Designing a minibinder against a putative bacteriophage protein

An isoleucine stands out among the charged side chains of this site, a hydrophobic spot on a surface rich in arginine, lysine and glutamate. It belongs to the target, a putative bacteriophage protein from Pseudomonadota.

Target sequence: MAQSPYRLDPRACPSCLRPRPPLLDGQRSGVQHRDRGPSPRSAFIRATKIVQIYETRLRSIAKHIGDILGAHDVASLIGSSAASAALRRYADTVAPWAEAVAERMVRETAARDERSWFKVASRMGRELKREIQAAPTGQVMRSLQTEQVILIRSIPLDAAERVQTLAREGLSQGMRAETLAKAIMEGEGVSRSKATLIARTECGRAATTLTRARAEHVGSTHFRWITVGDSDVRASHKKLNGKVFRWDDPPVCDEPDLKALPGAIFNCRCYPEPILDDL

The starting binder, a helical protein of 91 residues: MSEITLEEALKLAKETWKKYTNEEGSNKEILEAMKPYIEFLEEVDDDEVKEMLRRYNKHRKELEETGDIPEYDVTDVVDWAEDILYDLAEQ

Predicted structure:
Amino acid sequence: MAQSPYRLDPRACPSCLRPRPPLLDGQRSGVQHRDRGPSPRSAFIRATKIVQIYETRLRSIAKHIGDILGAHDVASLIGSSAASAALRRYADTVAPWAEAVAERMVRETAARDERSWFKVASRMGRELKREIQAAPTGQVMRSLQTEQVILIRSIPLDAAERVQTLAREGLSQGMRAETLAKAIMEGEGVSRSKATLIARTECGRAATTLTRARAEHVGSTHFRWITVGDSDVRASHKKLNGKVFRWDDPPVCDEPDLKALPGAIFNCRCYPEPILDDL
Amino acid sequence: MSEITLEEALKLAKETWKKYTNEEGSNKEILEAMKPYIEFLEEVDDDEVKEMLRRYNKHRKELEETGDIPEYDVTDVVDWAEDILYDLAEQ
């Protein structure tokens, strides 16, 4: 059962999937990412560098999708069918590359999580440090890697489905060839938006998953919800900032009744700070 | 002995991060670019800094011995060193 929140409706408007655009002047945007954490700085504050690396890699898929679309007469039924088939083949041929990119992101995230735990453990005893290092995160990391490969391959697969849907509907409705080709060629931009959304969301979800795994291994049952504190934080998440919840019973964080851990839903940059007081 | 200020060290760390994320340079060149601010950090008496330095030196040794290290090991130390420098600059 494919329950991915990243499945594109083939008729979806590119702007409906756009993440928030970066600052236009560019020269100052990097500081925003580093300084959006809570005050005081938590050991578990998110690192934006991993997101940047992963996003850059995933957006190159959108570039290749654009190249494939541009190599076909996408206004014709034969050309659009060939383009869709080429995109499906690309989803298969990209798999080894996707495995490497996924492994890199997950291992970078795991290393970042480990150093966050080191900061906390250095203020405690050697036994806690040893127990954190022994946490069985290997299976969690393998699951995260497998999920990422599926998500990465979904980018060209959804693009292929979009081509088929637009061509079929456009031709049946008598759409002009130039208008249909223009709509199909927007597939690069749509795919770029999907790549950005996956990268920005999945790095956070991976980090939260790994933090939870280590926290539960050392006996932590609760976490504090921390927001990044900028204008992009959802109102429902602002209300949760600083509050304590159980790992196995996360709060309602989106209307009307969606329960999730911080960072585990679309575009969420919130993160959990494990509660360790009774360890 | 470090010959640079904290502000110069942080500037170099930001430049090294930009070079790394733009894929400008090999893993070896990136770790070499870190040396000036790694030397600055060697003078800081702090347990977190000492552990980051241990990992940096471990990765450099592995690269020298095998000719290659995984990209995620480079990301780890590039990110950590800059984060430490940023925290020091806020004090």

Every structure and outcome here is a computed prediction, and none has been tested in the laboratory. Each mutant is made from the best design so far, called the template, and is compared with it.

1. What happens with W17K+Y72E, in the binder's first and fourth helices? The result is a large predicted loss. In the template, W17 lies against target K49 and I53 and hydrogen bonds to Q52, while Y72 rests on target R107 and E108. With both rings replaced by charged side chains, the binder has no reliable placement. Lost packing is a likely cause, though the two substitutions cannot be judged separately.

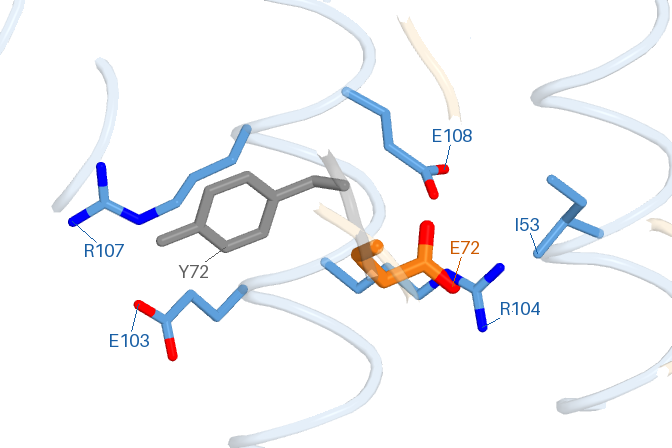
Y72E on the template's pose near target I53, E103, R104, R107 and E108, with the old side chain gray, the new one orange and target residues blue. Dashes in these pictures mark polar contacts in a single prediction; the text goes by what most predictions agree on, which may be fewer bonds.

2. How does W17D+Y86K, in the same two helices, fare? It is expected to hurt badly. Binder Y86 only grazes target R41, whereas W17 covers target K49 and I53. The mutant's position is uncertain, but aspartate seems too small and polar to cover that patch, and lysine may repel R41.

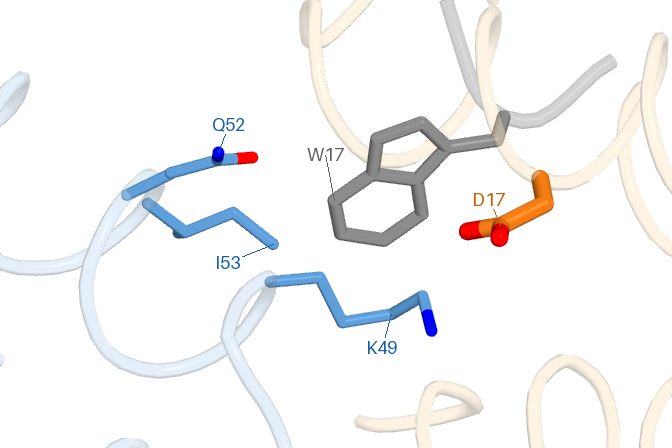
W17D beside target K49, Q52 and I53.

3. What does D47N+Y72D, in helices 3 and 4, do? It brings a large predicted loss. Binder D47 makes only glancing contact with target F118, while Y72 lies along target R107 and E108. Aspartate at 72 would offer less surface and could repel E108, but no dependable complex emerges, and D47N may share the blame.

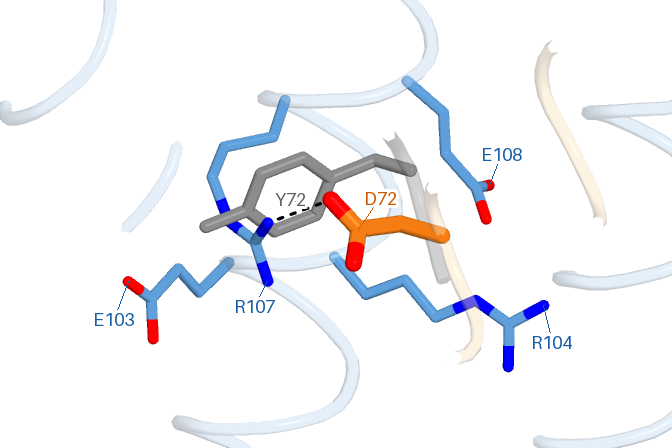
Y72D among target E103, R104, R107 and E108.

4. What about W17Y alone, one aromatic residue for another in helix 1? This is expected to hurt severely, and the binder no longer docks convincingly. Tyrosine has a smaller ring and holds its hydrogen bond donor elsewhere. The inference is that spanning target K49 and I53 while reaching Q52 depends on the particular shape of tryptophan.

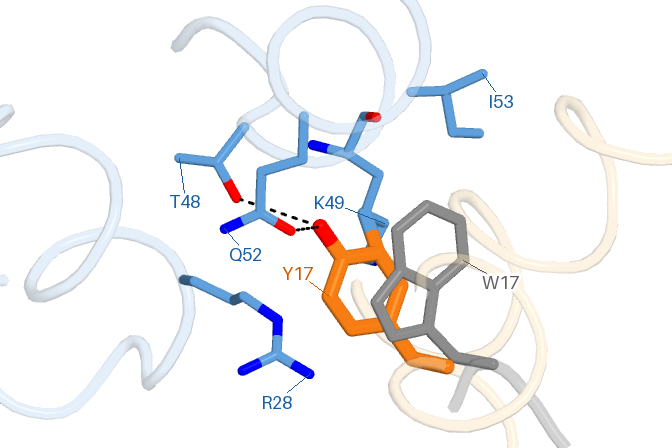
W17Y with target R28, T48, K49, Q52 and I53.

5. What follows from D47V, at the start of helix 3? The predicted loss is large, with no trustworthy placement of the binder. Since D47 merely brushes target F118, the contacts do not explain it. Aspartate often stabilizes the first turn of a helix, so the effect may lie in the binder's own fold.

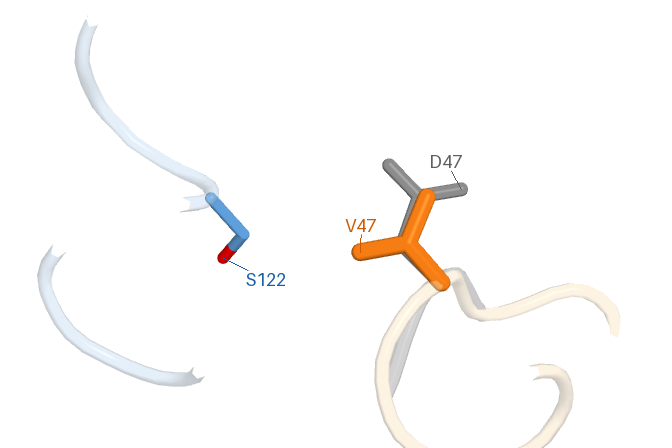
D47V on the template's pose, with target S122.

6. How does the design respond to E82G, in helix 4? It suffers a large predicted loss. Binder E82 leans on target K49 and forms a salt bridge with it, whereas the mutant finds no clear docking position. Glycine removes the charge and also tends to weaken helices, and either effect could matter.

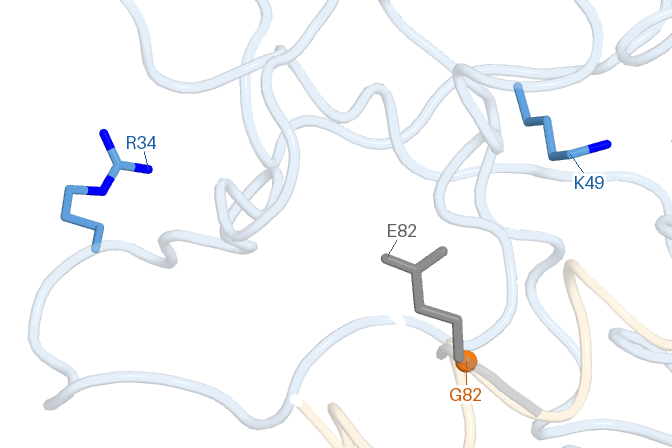
E82G near target R34 and K49.

7. What comes of Y20N+D79V, in helices 1 and 4? The pair is expected to hurt greatly. In the template, Y20 hydrogen bonds to target R104, and D79 forms salt bridges with target K49, R112 and R115. The mutant cannot be placed reliably. Asparagine has less reach than tyrosine and valine has no charge, so either substitution could be responsible.

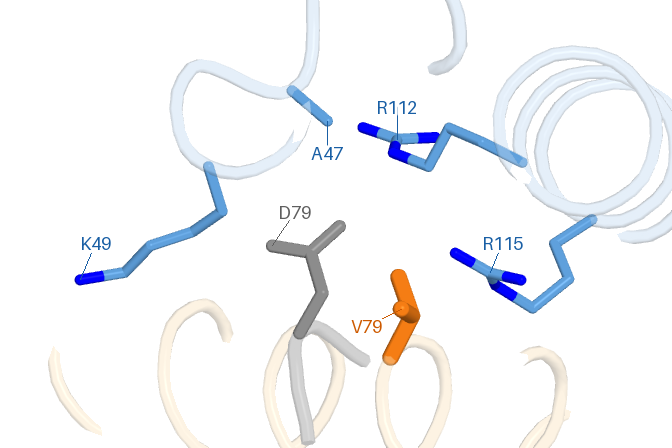
D79V among target A47, K49, R112 and R115.

8. And D79S on its own? This is a plain predicted loss. Serine still touches target K49 and hydrogen bonds to R115, but the salt bridges of D79 are gone. The binder also shifts, and its D83 loses a salt bridge to target R41. This basic cluster appears to prefer a negative charge, which a neutral hydroxyl only partly replaces.

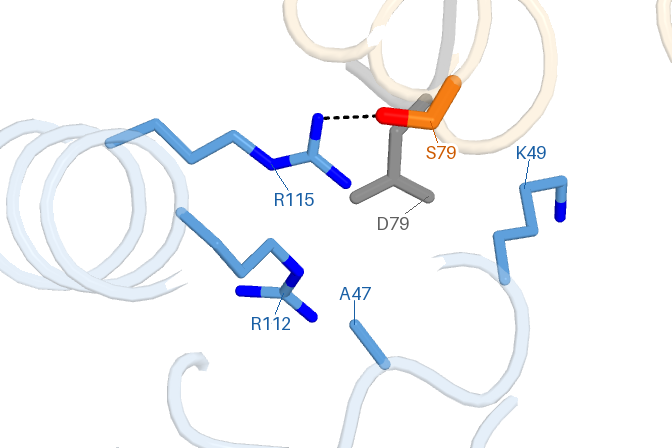
D79S among target A47, K49, R112 and R115.

9. What is the effect of W17Y+E71V, in helices 1 and 4? A large loss is predicted. The mutant replaces both the tryptophan over target K49 and I53 and the glutamate lying against target R104, and it yields no credible complex. W17Y already does such damage alone in mutant 4, so all this shows about valine at 71 is that it provides no rescue.

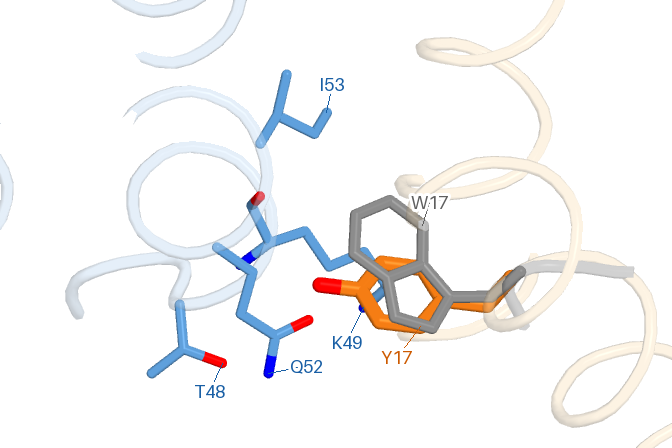
W17Y on the template's pose, with target T48, K49, Q52 and I53.

10. How does Y20N, in helix 1, behave by itself? It is expected to hurt badly, leaving the docking unresolved. Asparagine is probably too short to keep the hydrogen bond from binder Y20 to target R104. This substitution could account for mutant 7 unaided, so the separate cost of D79V remains unknown.

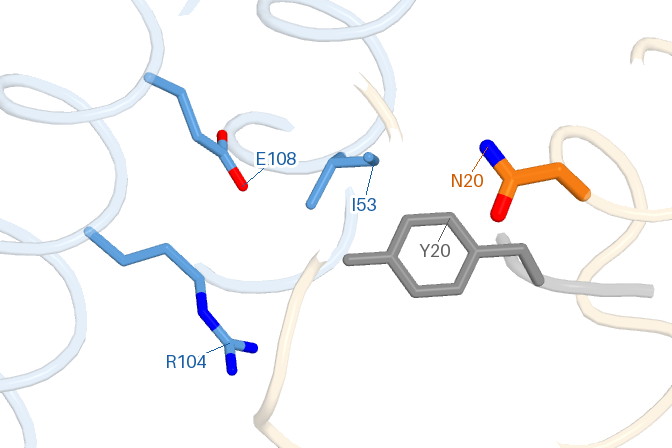
Y20N near target I53, R104 and E108.

11. Where does W17R+T75E, in helices 1 and 4, lead? It leads to a large predicted loss. Both original residues touch target I53, and T75 also hydrogen bonds to target E108. No firm arrangement is found for the mutant. Crowding charges around an isoleucine is plausibly unfavorable, as is setting glutamate beside E108, but their shares cannot be separated.

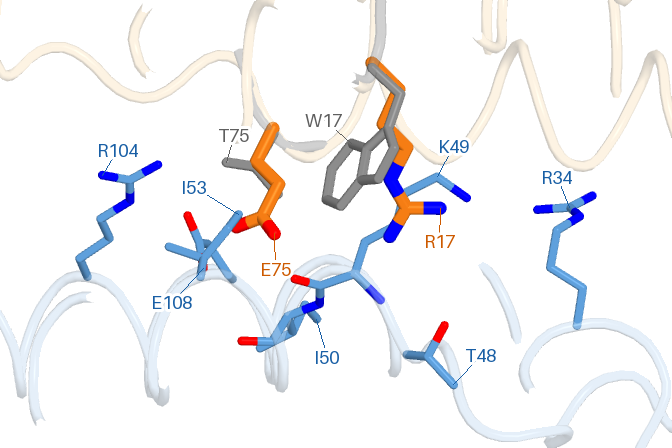
W17R+T75E on the template's pose, with target R34, T48, K49, I50, I53, R104 and E108.

12. What does R55Y do in helix 3? It is expected to hurt severely. Binder R55 forms a salt bridge with target E114, an acidic spot on a mostly basic surface. With tyrosine there, the binder's position becomes doubtful, perhaps because a neutral ring cannot supply that pairing.

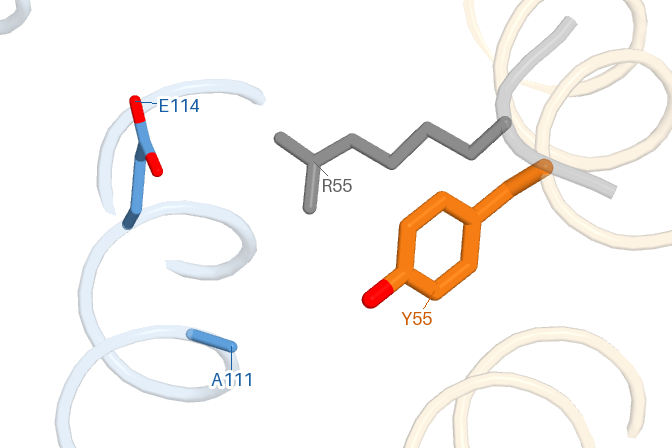
R55Y beside target A111 and E114.

13. What about V44Y, in the loop between helices 2 and 3? This gives a large predicted gain, and the mutant becomes the template. Valine has no lasting contact with the target, but tyrosine lies against R34, D35 and R36 of a target loop. Binder E43 also gains a hydrogen bond to target R34, backbone to backbone. The larger ring appears to extend the interface, outweighing the packing that binder D79 and E82 lose against target K49.

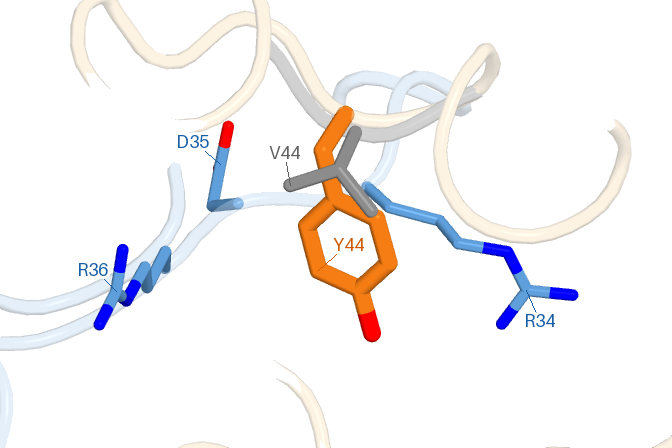
V44Y with target R34, D35 and R36, the two binders overlaid.

14. How does E71D+Y86E, both in helix 4, compare? It is expected to help, and both substitutions join V44Y in the template. Binder D71 keeps the contact with target R104 and adds a salt bridge to it. Position 86 trades tyrosine's packing on target R41 for a salt bridge to target K49. Elsewhere, binder Y72 now meets target R104, E82 again leans on target K49, and W17 recovers its hydrogen bond to target Q52. Better charge pairing is a reasonable explanation, though neither substitution can be credited alone.

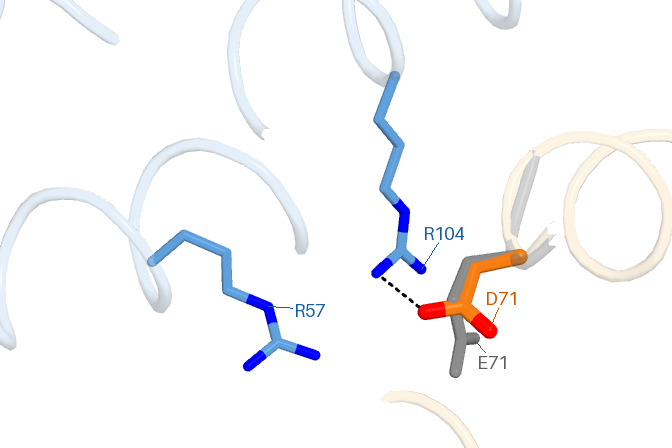
E71D with target R57 and R104, the two binders overlaid.

15. What happens with T21A, in helix 1? The prediction is essentially unchanged, and the template keeps its threonine. Binder T21 only skims target Q52 and I53, and alanine makes no persistent contact, so there seems to be little at stake in this exchange.

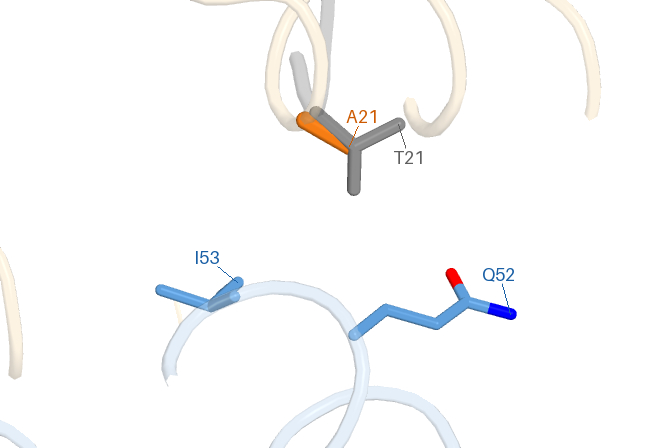
T21A beside target Q52 and I53.

The best design is mutant 14, which carries V44Y+E71D+Y86E. It is a large predicted gain over the start, with a confidently modelled interface.

Its sequence: MSEITLEEALKLAKETWKKYTNEEGSNKEILEAMKPYIEFLEEYDDDEVKEMLRRYNKHRKELEETGDIPDYDVTDVVDWAEDILEDLAEQ

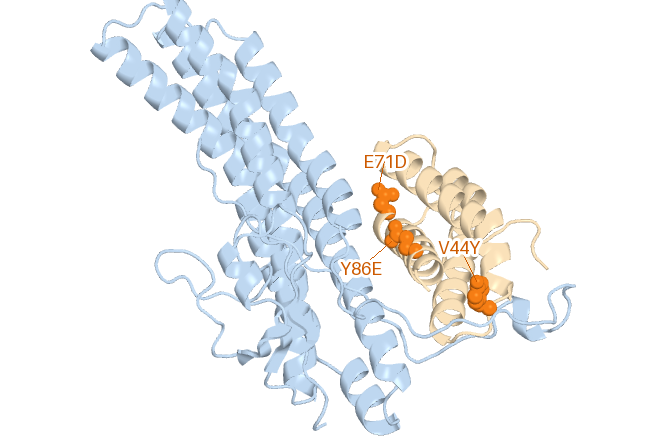
The whole final complex, with the target pale blue, the binder pale orange and the side chains of V44Y, E71D and Y86E as orange spheres.

The predictions favor a binder that covers the target's limited nonpolar surface and matches the charges around it. On the binder, that means tryptophan at 17 over target K49 and I53, tyrosine at 20 reaching target R104, and tyrosine at 44 against the target loop from R34 to R36. Binder Y72 and T75 pack around target E108 and look worth keeping, although they are changed only alongside other substitutions.

Along helix 4, the favored side chains are largely acidic: D71 for target R104, D79 for target K49 and R115, E82 and E86 for target K49, and D83 and D87 for target R41. Binder position 55 calls for the opposite charge, an arginine facing target E114. The things to avoid are smaller or charged replacements for W17, a short side chain at 20, and loss of charge at 55, 79 or 82. Valine at 47 is also disfavored, a reminder that a residue with little target contact is not always free to change.